Researcher: The target is an exonuclease domain-containing protein from Ligilactobacillus saerimneri: MSHAQMKREQGIGLAEVEQTGLGEVNNAKLNQLLYQLRTQKRHQAQTVMSEQTAAKVLSQPVPAPQPEVTSLVELRQVLNSTAQILILDLEFYGGKGTRVAQLAGQVYGSHERFNYLVFAPEAMTDAQQLKFLKETNLPYLDATKLDLTAVIERVNQFMHRQQIDYILSYDNHLDWRILNEEAKRYHWTPDQCFWKKPQDLDLEAILRQDALAGKTGISLQSLVGLLGINRELPFHQAQNDVTYMARVLQYYAHNINEEII

The starting nanobody, numbered sequentially along its chain, is: EVQLVESGGGLVQPGGSLRLSCAASGFTFRFYAMSWVRQAPGKGLEWVADIRGVTGSTYYVDSVKGRFTISRDNAKKSLYLQMNSLRAEDTAVYYCARLKNKKPDKRTFDHRGQGTLVTVSS

The two are predicted to dock like this:
């Protein structure tokens, strides 16, 4: 059972993302734990690595229209720039033909956010429909106004208003595949597909490639635990996973440098 | 270290066109939203247009919509302003500027170039 499958089974709820626990993460512990994770060859050279040397090691030609962000150093530069980053998580209904159940997002460094449940009766059990109606306090006819097309339109308006450059998520290959399948099903134009223009930032992939040397990835739940971030919110709810990703990014914006690693 | 160098200003008749350029160096250009701002004689600084680093999404003050086009080339680290249907009130020194803050409804800039003069006159 994939992470996406587990998310779908848990993904129906309207709880707002709470603005708690900001700035409480221990910076020294983050650096210590990342240092322990990178235990190979750290002792080889103690020189201060210049930006030129780091760029030289990472500067292989990449034939792409926009260079990808592939390292923690580059991620920190983006986080400290004027780039606008939407932290995004999706949940899905289970069963055959995976369908979008929830989209939650928050702009990094801001209180601007959304949390949309999707009413998709063709993909929902009777129990899921009843739970949706109870949690939204909506009669059935009004619930149909929260179908995926209406939700995507609201997210597109949010993206434009917030001037989003990057979408950041955790291990997101299934998410994009499913959204592209929905776009085909509903015949959306490219302009209606909010994920097509921004650059993708997969935090799991960046960590795996840069911090873990391409080895076994780490789940968001394990990363949050490793960093000592408070785990008061249930995992596998889109709005809560967005909050945890925002807390992780606050660490990387302020605590990663090459001298420690 | 951050440098922004504008060029392409000059004298043009009303209804004419002009293309401004800005060469950027000393920072990772694609990570920053960029702006054109202008200052007419004896007036304060007026925002003209923004462009996002990655998406290329553009935003304009109402007085230039449909007449001006902001663009960028991230590989060349260059910013452009195509100005068409120019009017006397467009006369100003035009500056290439780097946005400092992330809020779309409030603009501050941490760096700008020396400016290039655009004069629209018969």

Modeller: All structures and binding outcomes here are computed predictions, not measurements.

Researcher: What happens with F31Q and G53N in the binder?

Modeller: Phe31 in CDR1 rests against target Val69, Gln77 and Val78, while Gly53 in CDR2 grazes target Asp165. The pair is predicted to be severely damaging, and no reliable binding pose emerges. Losing the aromatic ring or crowding the glycine's site could be responsible. The start remains the incumbent, our best design so far.

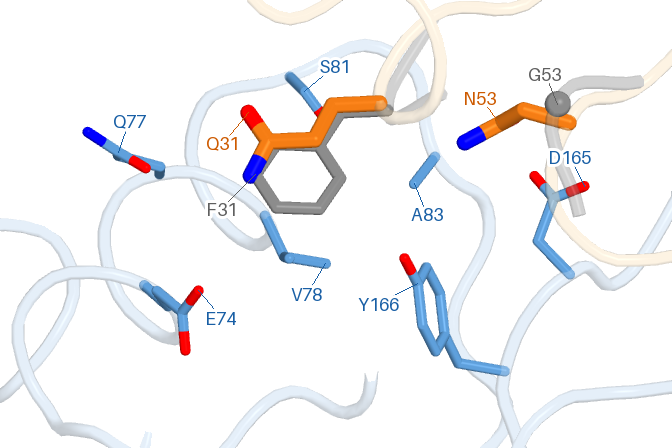
F31Q and G53N overlaid on the earlier pose near target Gln77, Val78 and Asp165, with old side chains gray, new ones orange and target residues blue. Throughout, dashed lines are the polar contacts of just the one model drawn; only those that persist from model to model count as bonds in the text.

Researcher: And F31Y with A33V?

Modeller: Besides its ring contacts, Phe31 makes backbone hydrogen bonds to target Ser81 and Ala83, and Ala33 makes one to target Thr82. This mutant is predicted to strengthen binding and becomes the incumbent. Those bonds persist and Tyr31 still meets Gln77 and Val78, although binder Arg30 loses its salt bridge to target Glu74. Valine's extra bulk may steady CDR1, but neither substitution is isolated.

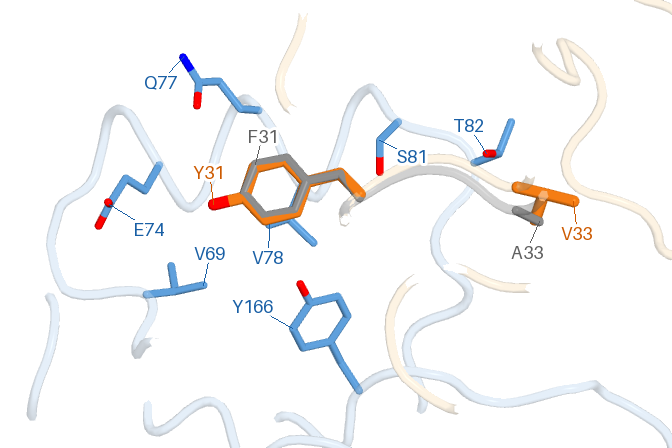
F31Y and A33V beside target Gln77, Val78, Ser81 and Thr82.

Researcher: What about R52K in CDR2?

Modeller: Arg52 hydrogen-bonds to the target backbone at Thr82 and Gln163 and to the Gln163 side chain, and forms a salt bridge with Asp165. Lysine is predicted to weaken binding greatly, leaving no credible pose. Charge alone seems insufficient: arginine's broad guanidinium group can probably span partners that lysine's single amine cannot.

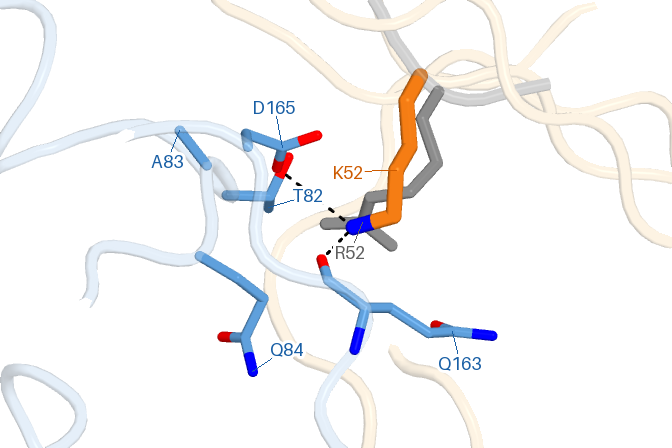
R52K with target Thr82, Gln163 and Asp165.

Researcher: How does N101Y fare in CDR3?

Modeller: Asn101 only brushes target Thr82. The substitution is predicted to be advantageous and is carried forward. Tyr101 makes equally little contact, so direct interactions don't explain the gain. Neighbouring binder Lys102 picks up a hydrogen bond to the backbone of target Ala83, perhaps reflecting a better-positioned loop.

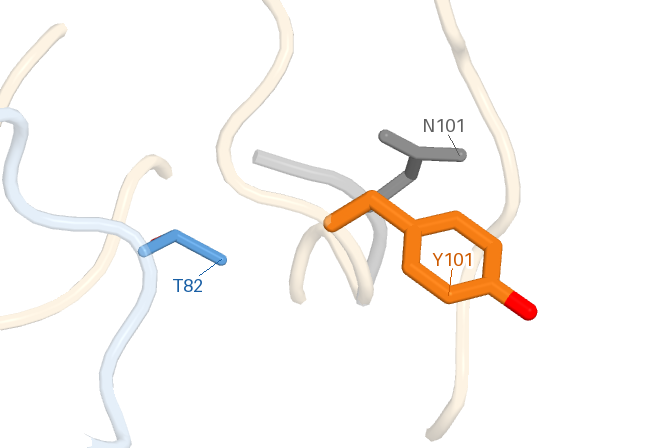
N101Y near target Thr82.

Researcher: Suppose Y31F and V33A restore the original CDR1.

Modeller: Tyr31 lies against target Gln77 and Val78, while Val33 touches target Thr82 and bonds to it through the backbone. The reversal is predicted to be highly damaging. Phe31 lacks the bond to target Ala83, Ala33 hardly reaches Thr82, and binder Lys102 loses its bonds to target Leu79 and Ser81. The Arg30 salt bridge returns, apparently without compensating. Tyr31 and Val33 together may help seat both loops.

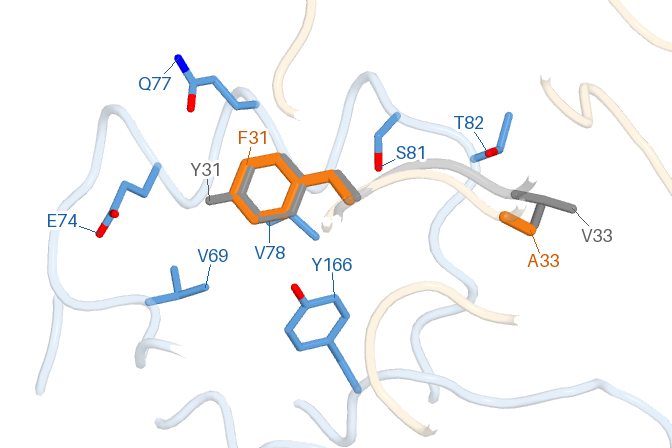
Y31F and V33A alongside target Gln77, Val78, Ser81 and Thr82.

Researcher: What does K102R do?

Modeller: Lys102 reaches from CDR3 to hydrogen-bond with the target backbone at Val78, Leu79, Ser81 and Ala83, where a helix ends. Arginine is predicted to weaken binding, so lysine stays. Arg102 adds contact with target Gln84 but loses the Val78 bond. A compact amine probably fits this cluster of carbonyl oxygens better than a flat guanidinium does.

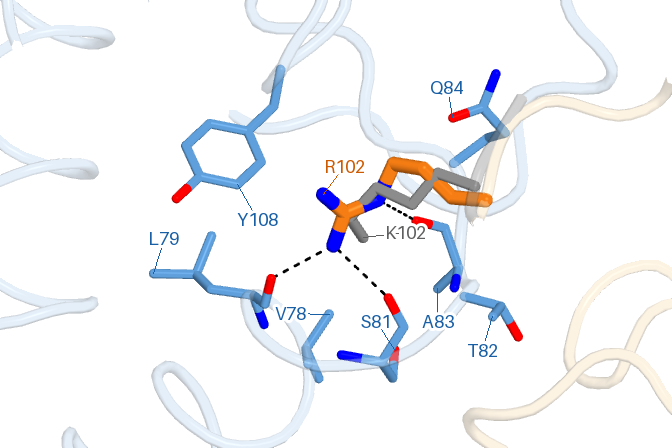
K102R among target Val78, Leu79, Ser81, Ala83 and Gln84.

Researcher: And Y59N in CDR2?

Modeller: Tyr59 leans on target Gln163. Asparagine is predicted to be tolerated, with no clear change, and the incumbent stands. Asn59 hydrogen-bonds to that same glutamine, which may offset the lost ring contact.

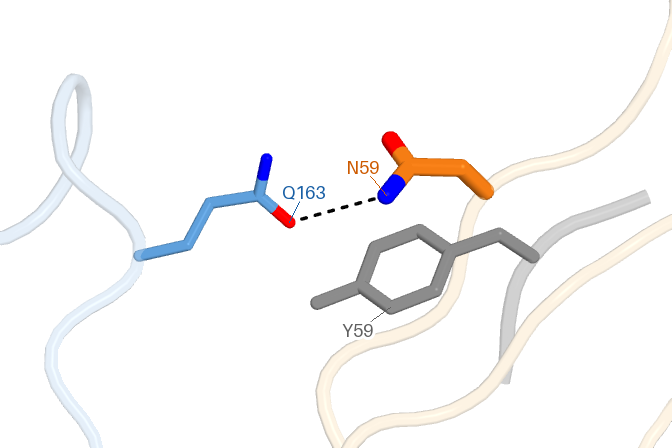
Y59N next to target Gln163.

Researcher: What if G53K is combined with Y59H?

Modeller: Gly53 lightly contacts target Gln66 and Asp165, and Tyr59 meets target Gln163. This mutant is predicted to weaken binding sharply and cannot be placed with confidence. Both mutants replacing Gly53 fare badly, hinting that the site needs glycine's small size or flexibility, but each carries another substitution.

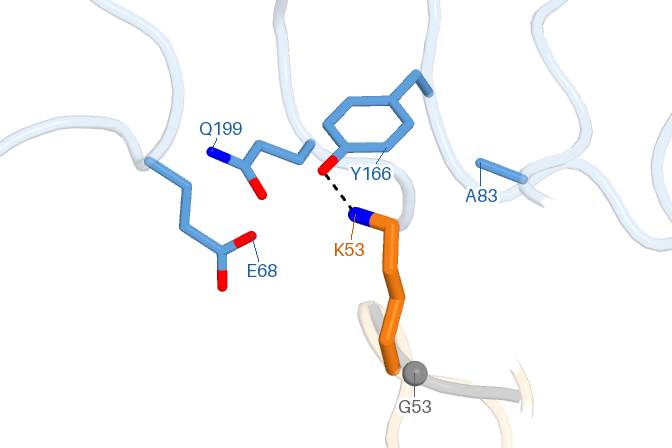
G53K with target Glu68, Ala83, Tyr166 and Gln199.

Researcher: How about T55R with Y101Q?

Modeller: Thr55 in CDR2 sits against target Lys197, and Tyr101 skims target Thr82. Together the substitutions are predicted to be very damaging, with no dependable pose. Arginine might be repelled by Lys197, or removing the tyrosine might unsettle CDR3.

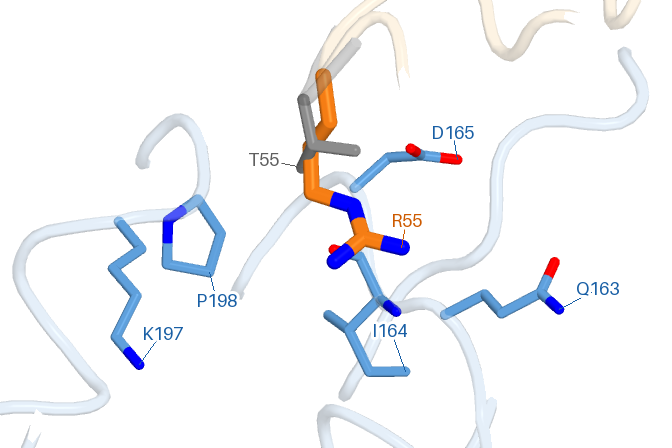
T55R near target Asp165, Lys197 and Pro198.

Researcher: What comes of Y32Q with Y59H?

Modeller: Tyr32 in CDR1 covers target Ser81 and Thr82, while Tyr59 contacts target Gln163. The combination is predicted to weaken binding severely, and no convincing complex forms. Since position 59 accepts asparagine, losing Tyr32 is the likelier cause, though histidine at 59 is never examined alone.

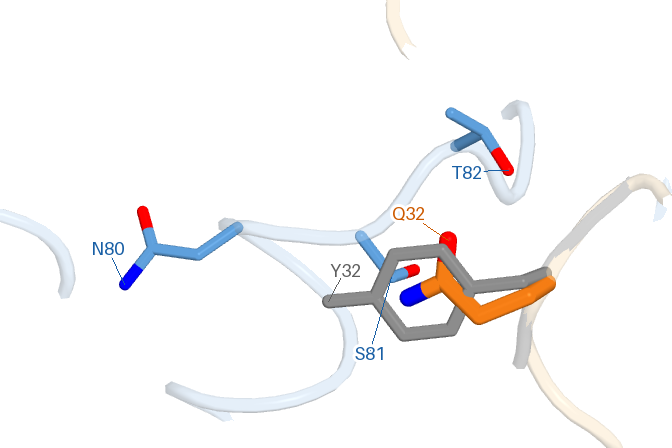
Y32Q overlaid on the earlier pose beside target Asn80, Ser81 and Thr82.

Researcher: And Y31F together with K102R?

Modeller: Tyr31 contacts target Gln77 and Val78, and Lys102 bonds to the backbone around that helix's end. This pair is predicted to be damaging. Phe31 additionally reaches target Val69 and Tyr166, but Arg102 again misses the Val78 bond. The outcome resembles K102R alone, suggesting that the Tyr31 hydroxyl matters little and that Val33 may count for more in the earlier CDR1 pair.

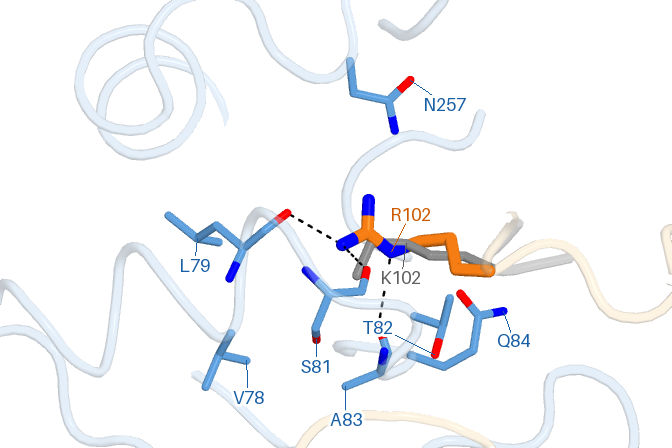
K102R with target Val78, Leu79, Ser81, Thr82 and Ala83.

Researcher: What about T55M and K103D?

Modeller: Thr55 touches target Lys197, whereas Lys103 in CDR3 has no consistent target partner. The mutant is predicted to be advantageous and becomes the incumbent. Met55 stretches across target Asp165, Lys197 and Pro198, and its backbone hydrogen-bonds to Asp165, although binder Ser57 loses a bond to Lys197. Asp103 makes no lasting contact. Methionine's longer, uncharged reach is a plausible explanation, but the charge reversal at 103 could contribute.

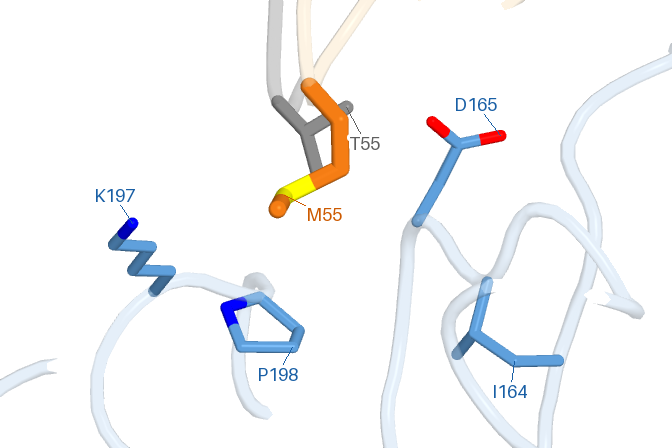
T55M beside target Ile164, Asp165, Lys197 and Pro198.

Researcher: How do V54N and M55D compare with that?

Modeller: Val54 nestles against target Asp165, Tyr166 and Gln199, next to the patch Met55 covers. These substitutions are predicted to weaken binding drastically, giving no trustworthy pose. Both replace nonpolar side chains with polar ones, which probably spoils the packing, and Asp55 may also repel target Asp165.

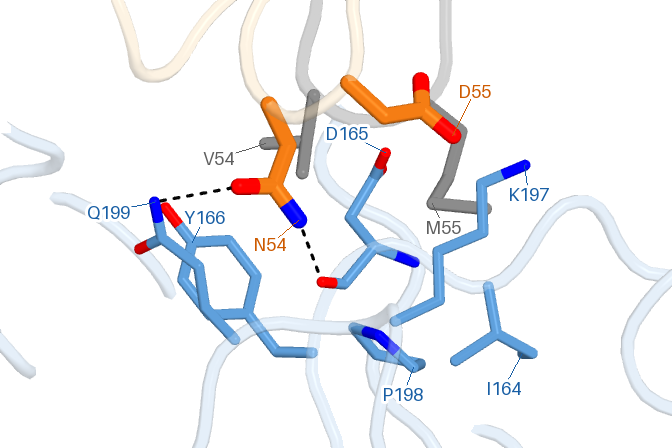
V54N and M55D with target Asp165, Tyr166, Lys197 and Gln199.

Researcher: What happens with Y32H and R52H?

Modeller: Tyr32 touches target Ser81, and Arg52 links target Thr82, Gln163 and Asp165. The mutant is predicted to be strongly damaging, and the binder shifts position. His32 keeps the Ser81 contact. His52 hydrogen-bonds to Gln163 and Asp165 but lacks the salt bridge and the bonds to the target backbone. Binder Val54 also loses its contact with Asp165, and Met55 its bond there. Shorter, mostly neutral histidine probably cannot replace arginine, though His32 may share the blame.

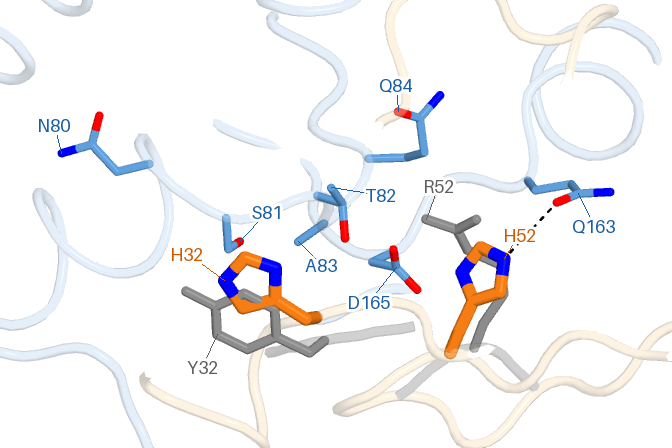
R52H and Y32H near target Ser81, Thr82, Gln163 and Asp165.

Researcher: And K106S in CDR3?

Modeller: Lys106 has no persistent contact with the target. Serine is predicted to be tolerated, leaving binding about the same, so the incumbent is kept. Ser106 doesn't engage the target either, which likely explains the indifference, though binder Tyr32 regains contact with target Thr82.

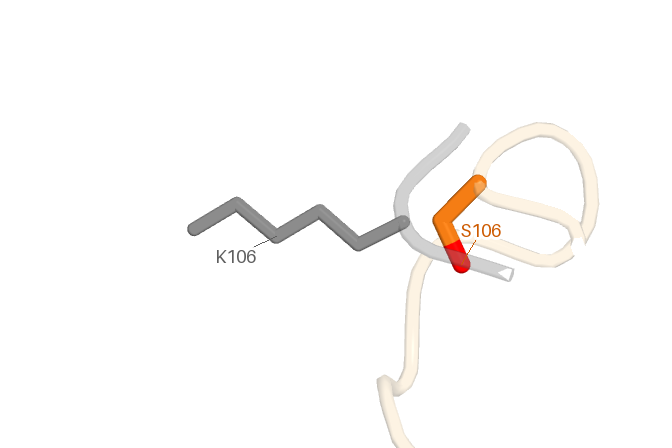
K106S, with no target residue close enough to be drawn.

Researcher: Which design is best overall?

Modeller: The one carrying F31Y, A33V, T55M, N101Y and K103D, which together are predicted to strengthen binding greatly over the start, with a confidently modelled interface: EVQLVESGGGLVQPGGSLRLSCAASGFTFRYYVMSWVRQAPGKGLEWVADIRGVMGSTYYVDSVKGRFTISRDNAKKSLYLQMNSLRAEDTAVYYCARLKYKDPDKRTFDHRGQGTLVTVSS

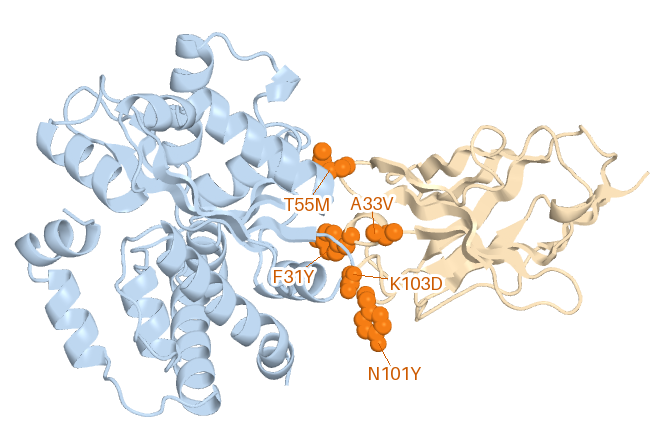
The whole final complex, with the target pale blue, the binder pale orange and side chains that differ from the start as orange spheres.

Researcher: So what does this target want from a binder?

Modeller: The predictions favor two precisely shaped positive side chains. Arginine at binder position 52 spans target Thr82, Gln163 and Asp165, while lysine at 102 caps the target backbone between Val78 and Ala83. In CDR1 they favor an aromatic ring at 31 against the target helix, paired with valine at 33 over target Thr82, and probably tyrosine at 32. In CDR2 they favor glycine at 53, then nonpolar valine and methionine against the target surface around Asp165, Tyr166 and Pro198. The preferences at 31 to 33 and 53 to 55 rest on paired substitutions, so they are less certain.

Tyrosine is favored at binder position 101 despite scant contact, while 59 accepts asparagine and 106 accepts serine. The predictions argue against exchanging arginine and lysine at 52 or 102 and, more tentatively, against enlarging 53, putting glutamine at 31 or 32, or introducing a polar side chain at 54 or a charged one at 55.